Student: The target is a bacterial DUF2513 domain-containing protein: MICDLNLIRKLILAVEAGPTGYVQDEIEINGYSEEQIGYHAYLLINAGLANGIDVTTIADTSPQWTILHLTSAGHDFADAARDESIWQKATGIAKEKAGNVTLDVMKQILIHLINKTLGFDDS

The starting design is a 94-residue minibinder: SEEEEREEIRERYLEYLEKAKERIEELKDIVDEDMFDLMKDVAELLEERIEEADEIGFAYYAQIVRLVKLAKNVGGDDEAIKEELKEIKEELRQ

The two are predicted to dock like this:
Amino acid sequence: MICDLNLIRKLILAVEAGPTGYVQDEIEINGYSEEQIGYHAYLLINAGLANGIDVTTIADTSPQWTILHLTSAGHDFADAARDESIWQKATGIAKEKAGNVTLDVMKQILIHLINKTLGFDDS
Amino acid sequence: SEEEEREEIRERYLEYLEKAKERIEELKDIVDEDMFDLMKDVAELLEERIEEADEIGFAYYAQIVRLVKLAKNVGGDDEAIKEELKEIKEELRQ
């Protein structure tokens, strides 16, 4: 299953907006299946942006995780992802440069764009 | 307070589990008796453990999610599903 950056964006923002605590309500994102959401939760956790627990069963065809909460890095990512201008610029750069966009590449681009915007650019 | 948060989480888990039980009951006349009994046994053990637990961790929620996923996929590899349900049941009996 391929990483869908639109789903990554929507999922991480939905988790951040959710209630604090140990229970995550079943997240529904229009246009995406439960399998896609569970796999993208895995991608977020594997990238260090969220903590959660493995809920994969024999019936699944991909890793399936559920998210407990975002990490500090996850909140930073969500802050950058919330800005439409920064997000569109980052995805454009990633697609042009990589062809296939990974979450790790997107993390690096967002960090650089935020640093550049704040004047912390190490050119 | 910490006690109030713990009891809210317990209530949310029990509510989610109740939805899972309703889904399992819809399968009563669709799946074989062994499958139905296994799903019911797991749900009842989960309820008992959640009600009795002094600390409500995310592991209980994960087991409810796994039960729901297995129930949604009956009609596939049902022998593998039964094996996983037996493993969950054994884990909960510890």
């Amino acid at each position: 299953m391929i990483c869908d950056l639109n789903l990554i964006r929507k999922l991480i923002l939905a988790v951040e907006a959710g209630p604090t605590g140990y229970v995550q309500d079943e997240i529904e994102i229009n246009g995406y299946s439960e399998e896609q959401i569970g796999y993208h939760a895995y991608l977020l956790i594997n990238a260090g942006l969220a903590n959660g627990i493995d809920v994969t069963t024999i019936a699944d065809t991909s890793p399936q995780w559920t998210i407990l909460h975002l990490t500090s890095a996850g909140h930073d990512f969500a802050d950058a992802a919330r800005d439409e201008s920064i997000w569109q610029k980052a995805t454009g750069i990633a697609k042009e440069k990589a062809g296939n966009v990974t979450l790790d590449v997107m993390k690096q681009i967002l960090i650089h764009l935020i640093n550049k915007t704040l004047g912390f650019d190490d050119s | 307070s910490e006690e109030e948060e713990r009891e809210e989480i317990r209530e949310r888990y029990l509510e989610y589990l109740e939805k899972a039980k309703e889904r399992i009951e819809e399968l009563k006349d669709i799946v074989d008796e062994d499958m139905f009994d296994l799903m019911k046994d797991v749900a009842e053990l989960l309820e008992e453990r959640i009600e009795e637990a002094d600390e409500i961790g995310f592991a209980y929620y994960a087991q409810i999610v796994r039960l729901v996923k297995l129930a949604k996929n009956v009609g596939g590899d049902d022998e593998a599903i039964k094996e996983e349900l037996k493993e969950i049941k054994e884990e909960l009996r510890q």

How does it sit on the target?

Tutor: All structures and binding effects here are computed predictions, not measurements. The binder's helix 1 lies against target Tyr22 and Val23, while Phe58, in a binder loop, rests on a largely hydrophobic patch including target Ile53 and Leu68. Helix 3 runs along target Ile53, Val55 and Thr57, with its Lys69 and Lys72 forming salt bridges to target Asp60 and Glu34. Helix 4 meets the target loop around Ile58. This design is our template until a variant outranks it.

Student: What happens if the binder takes Tyr13 to Phe and Ala62 to Tyr?

Tutor: Predicted binding is greatly reduced. In the template, Tyr13 touches target Val23 and Ala62 sits against target Ile53; the variant has no reliable pose. Phe removes only a hydroxyl, whereas Tyr puts a ring where a methyl fits, so crowding at position 62 is plausible, though the substitutions are not separated.

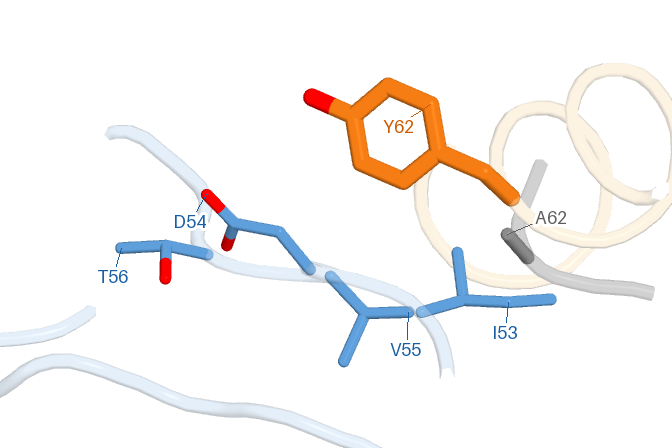
Ala62 to Tyr near target Ile53 and Val55, with the old side chain gray, the new one orange and target residues blue. Only one of the repeated predictions is pictured each time, with dashes for its possible hydrogen bonds; the description keeps to bonds found in a majority of the models.

Student: And Leu70 to Ser with Ala80 to Phe?

Tutor: That ranks far worse. Leu70 in helix 3 ordinarily covers target Thr57, and Ala80 in helix 4 meets target Ile58. The variant cannot be placed confidently. Ser may give up nonpolar contact, and Phe may be too bulky beside this loop.

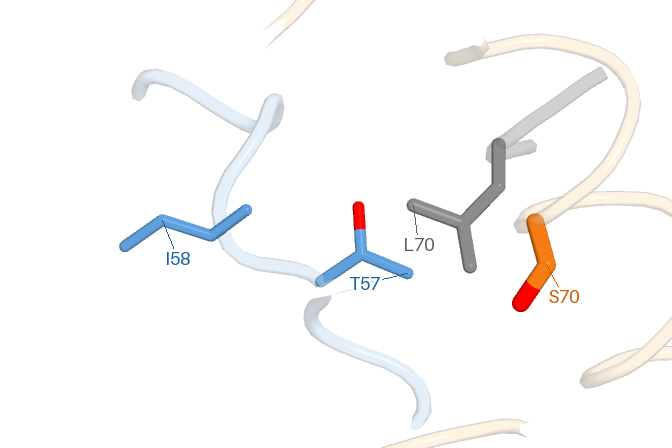
Leu70 to Ser beside target Thr57 and Ile58.

Student: What about Tyr61 to Met and Glu84 to Phe?

Tutor: Predicted binding is essentially unchanged, so the template stays. Met61 in helix 3 keeps target Val23 and gains Ile53, but loses target Thr66 and a hydrogen bond to the target's Gln24 backbone. Phe84 keeps target Thr57 but loses the packing and backbone bond with target Ile58. Binder Arg66 gains a bond to the target's Asp54 backbone, so gains and losses may cancel.

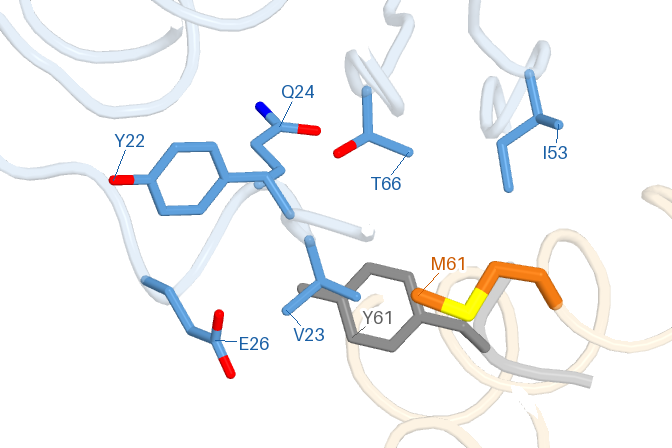
Tyr61 to Met among target Val23, Gln24, Ile53 and Thr66.

Student: How does Tyr61 to Gln fare with Ala80 to Leu?

Tutor: It ranks worse. Gln61 touches only target Ile53, giving up all of tyrosine's contacts, while Leu80 still meets target Ile58. A polar amide probably suits this hydrophobic patch poorly, though the larger Leu80 may contribute.

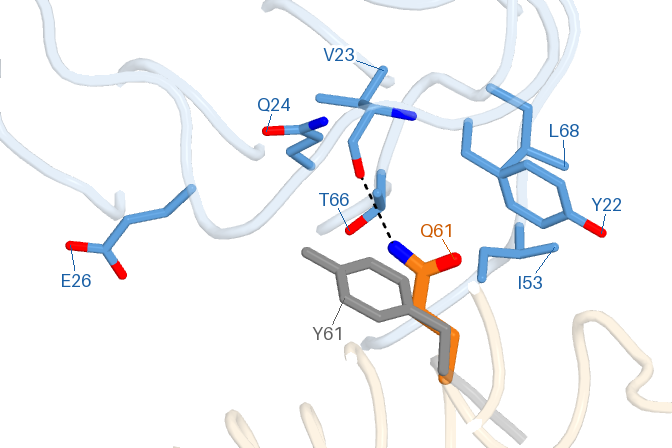
Tyr61 to Gln near target Val23, Gln24, Ile53 and Thr66.

Student: Suppose we take Arg12 to Tyr and Phe58 to Gln?

Tutor: The pair is predicted to diminish binding. Tyr12 keeps target Val23 and adds target Tyr22, but Gln58 retains only target Leu68, losing the target's Tyr22, Gly52, Ile53 and Thr66. Removing the ring's broad packing looks the likelier cost.

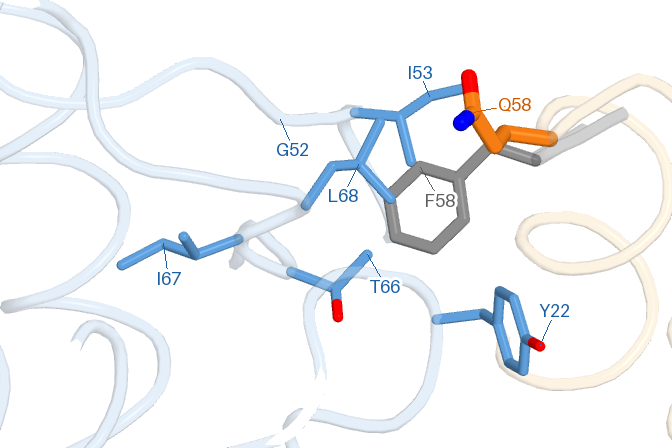
Phe58 to Gln amid target Tyr22, Ile53, Thr66 and Leu68.

Student: What do Arg66 to Val and Lys69 to His do in helix 3?

Tutor: They sharply reduce predicted binding, leaving no dependable pose. The template's Arg66 lies along target Val55 and Thr57, while Lys69 pairs with target Asp60 and hydrogen-bonds to target Gln64. Both replacements are shorter, and His is mostly neutral, so lost reach and charge could each matter.

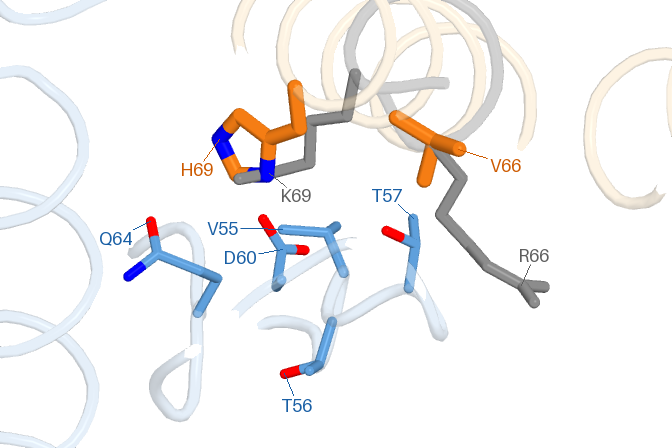
Arg66 to Val and Lys69 to His by target Val55, Thr57, Asp60 and Gln64.

Student: And Ile9 to Gln with Tyr61 to Asn?

Tutor: This variant ranks worse, and its placement is uncertain. In the template, Ile9 of helix 1 leans on target Tyr22, and Tyr61 on target Val23 and Thr66. Two amides presumably cover those surfaces less well.

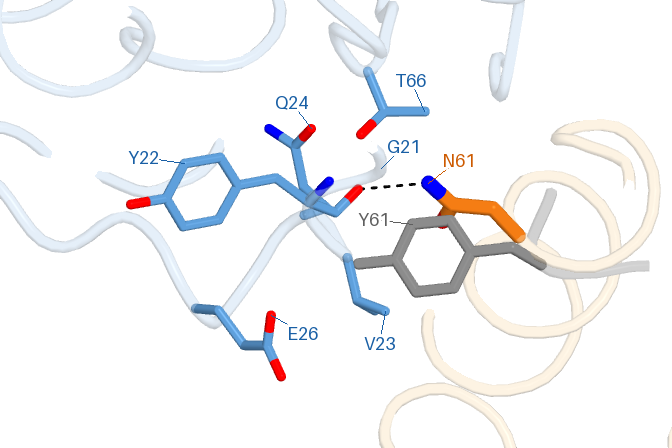
Tyr61 to Asn near target Tyr22, Val23, Gln24 and Thr66.

Student: How about Ile9 to Ser and Arg66 to Tyr?

Tutor: Predicted binding is much reduced. With no trustworthy pose, I can only infer that Ser is too small to replace Ile against target Tyr22, or that a rigid ring cannot follow target Val55 and Thr57 as flexible Arg does.

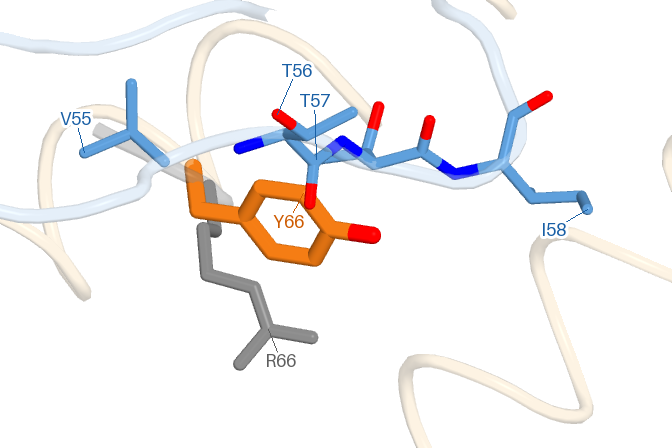
Arg66 to Tyr near target Val55 and Thr57, with the variant laid onto the template's pose.

Student: What comes of Ile56 to Trp and Ala62 to Phe?

Tutor: They rank far worse, without a convincing bound arrangement. Ile56, in a binder loop, has no steady target contact, whereas Ala62 faces target Ile53. Again a ring at position 62 may crowd the interface, although Trp could also disturb the binder's own loop.

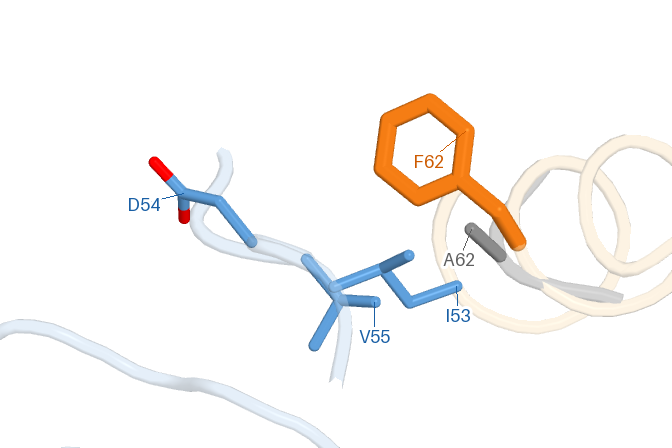
Ala62 to Phe beside target Ile53, Asp54 and Val55.

Student: And Asp77 to Lys with Glu83 to Gln?

Tutor: These are predicted to boost binding, and both enter the template. Asp77, in the loop before helix 4, has no lasting target contact, but Lys77 hydrogen-bonds to the backbone of target Ile58. Lysine is longer and can donate to a carbonyl, which may explain the gain. Position 83 makes no steady contact either way, though removing negative charge could help against this acidic target.

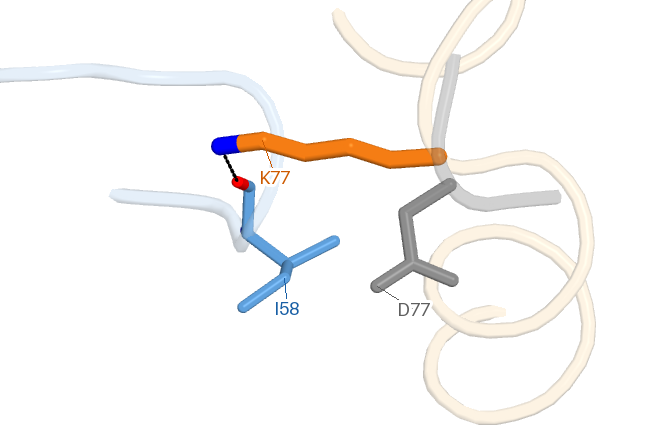
Asp77 to Lys next to target Ile58.

Student: What about Asn73 to Arg and Ala80 to Glu?

Tutor: The variant ranks worse than the new template. Arg73 keeps target Ala59, adds a bond to its backbone, and forms salt bridges with target Glu35 and Asp60. However, binder Phe58 loses target Ile53 and Thr66, and binder Lys69 loses its bond to target Gln64. Glu80 still touches target Ile58, placing a charge against a hydrophobic side chain. Those costs may outweigh the new bridges.

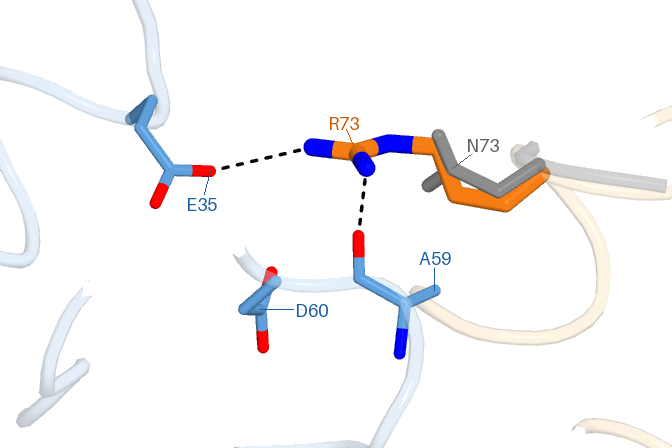
Asn73 to Arg with target Glu35, Ala59 and Asp60.

Student: How do Tyr61 to Leu and Arg66 to Lys fare?

Tutor: Predicted binding is greatly improved, and both are carried forward. In the outgoing template, Tyr61 touches only target Thr66; Leu61 also reaches target Gly21, Val23 and Ile53. Lys66 preserves arginine's contacts with target Val55 and Thr57. In helix 1, Arg12 gains bonds to the backbone of target Thr20 and Gly21, and Tyr13 to that of target Gly21, although binder Phe58 and Ala62 lose target Thr66 and Ile53, respectively. Compact Leu may let helix 1 settle closer, but its effect is not isolated from that of Lys66.

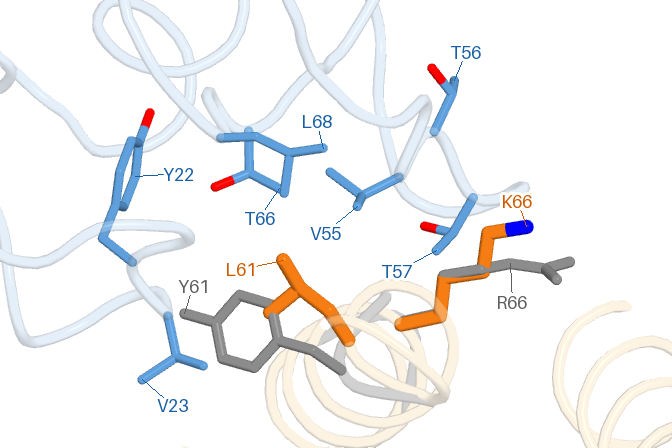
Tyr61 to Leu and Arg66 to Lys among target Val23, Val55, Thr57 and Thr66.

Student: What follows from Arg12 to Glu and Lys69 to Arg?

Tutor: That ranks far worse. The template's Arg12 touches target Pro19 and pairs with target Glu26, besides its backbone bonds; Glu12 merely grazes target Tyr22. Arg69 keeps the links to target Asp60 and Gln64, trading target Thr57 for Val55. The pose shifts, and binder Tyr13, Tyr16 and Phe58 lose contacts with target Gly21, Asp25 and Thr20, respectively. Charge reversal near target Glu26 seems the likelier cause.

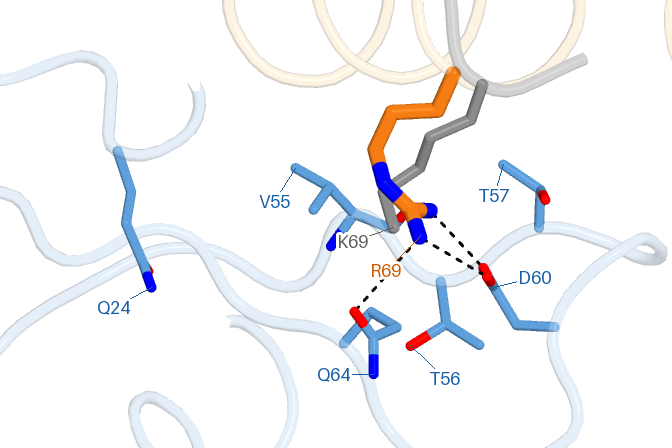
Lys69 to Arg near target Val55, Thr57, Asp60 and Gln64.

Student: And Arg12 to Glu with Arg49 to Lys?

Tutor: The pair is predicted to diminish binding severely, and no pose is reliable. Arg49 in helix 2 has no steady target contact and Lys conserves its charge, so suspicion falls on Glu12, whose side chain can neither donate arginine's hydrogen bonds nor pair with target Glu26.

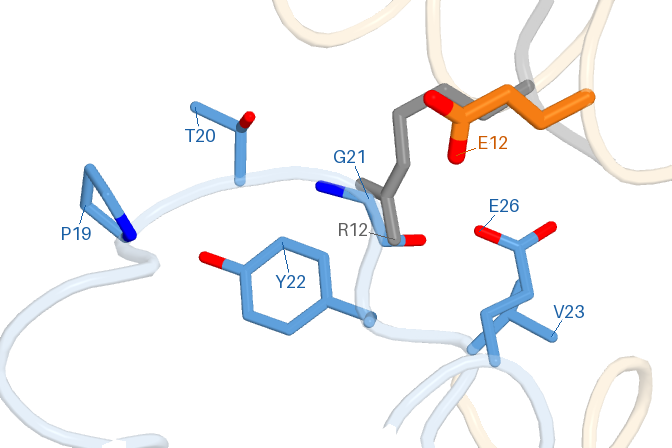
Arg12 to Glu by target Pro19, Thr20, Gly21 and Glu26.

Student: What about Tyr16 to Gln and Phe58 to Leu?

Tutor: Predicted binding is strongly reduced. In the template, Tyr16 of helix 1 covers target Val23 and Asp25, and Phe58 spans target Thr20, Gly21 and Leu68. The variant's placement is unresolved, but both substitutions remove broad aromatic faces that smaller side chains may not replace.

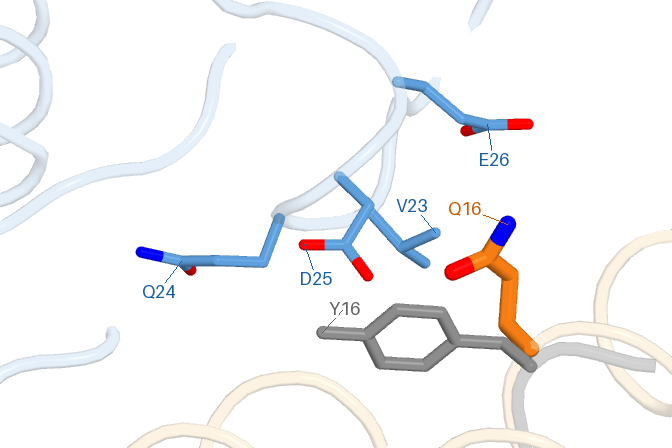
Tyr16 to Gln near target Val23 and Asp25, with the variant laid onto the template's pose.

Student: How does Arg12 to Glu do with Val65 to Ile?

Tutor: It ranks far worse. Glu12 touches target Val23 and bonds to the backbone of target Tyr22 and Val23, but loses arginine's partners. Ile65 in helix 3 keeps target Val55 while exchanging target Val23 for Thr66. Binder Tyr13, Tyr16 and Phe58 again lose contacts with target Gly21, Asp25 and Thr20. Every variant with Glu12 falls steeply, which implicates it, although it never appears alone.

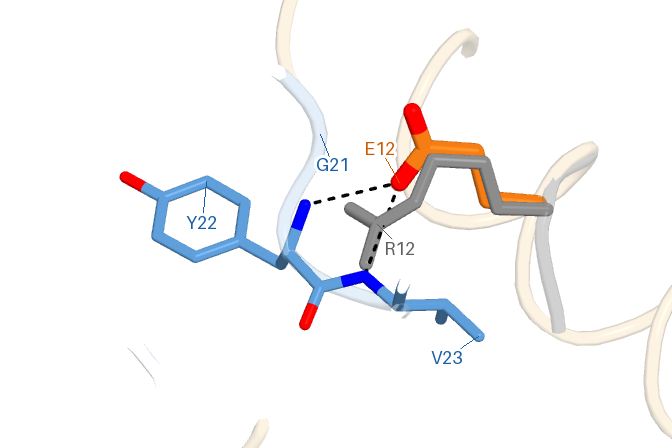
Arg12 to Glu near target Gly21, Tyr22 and Val23, with the old binder laid onto the new pose.

Student: Which design is best overall?

Tutor: The one carrying Tyr61 to Leu, Arg66 to Lys, Asp77 to Lys and Glu83 to Gln. It ranks far better than the start, with a confidently predicted interface: SEEEEREEIRERYLEYLEKAKERIEELKDIVDEDMFDLMKDVAELLEERIEEADEIGFAYLAQIVKLVKLAKNVGGKDEAIKQELKEIKEELRQ

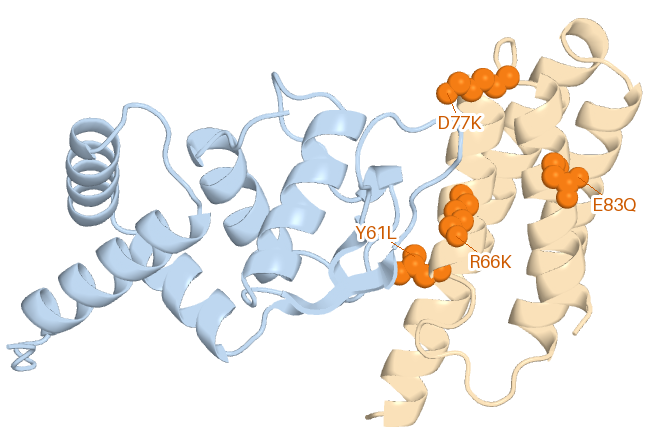
The final complex, with the target pale blue, the binder pale orange and side chains that differ from the start as orange spheres.

Student: So what does this target want from a binder?

Tutor: The predictions favor a hydrophobic center: aromatic Phe58 against target Leu68, with compact Leu61 and Val65 covering target Val23, Ile53 and Val55. On one flank, they favor Arg12 to reach target Glu26 and the nearby backbone, with Tyr13 and Tyr16 over target Val23. On the other, flexible Lys66 and nonpolar Leu70 lie against target Thr57, and Lys77 bonds to the target's Ile58 backbone. Positive binder residues Arg23, Lys69 and Lys72 meet target Asp25, Asp60 and Glu34.

Because the substitutions come in pairs, individual preferences remain inferences. Still, the predictions favor keeping binder positions 62 and 80 small, and avoiding negative charge at 12, polar amides at 61, Val or Tyr at 66, and loss of the rings at 16 and 58. Extra salt bridges seem a poor trade when the central packing suffers.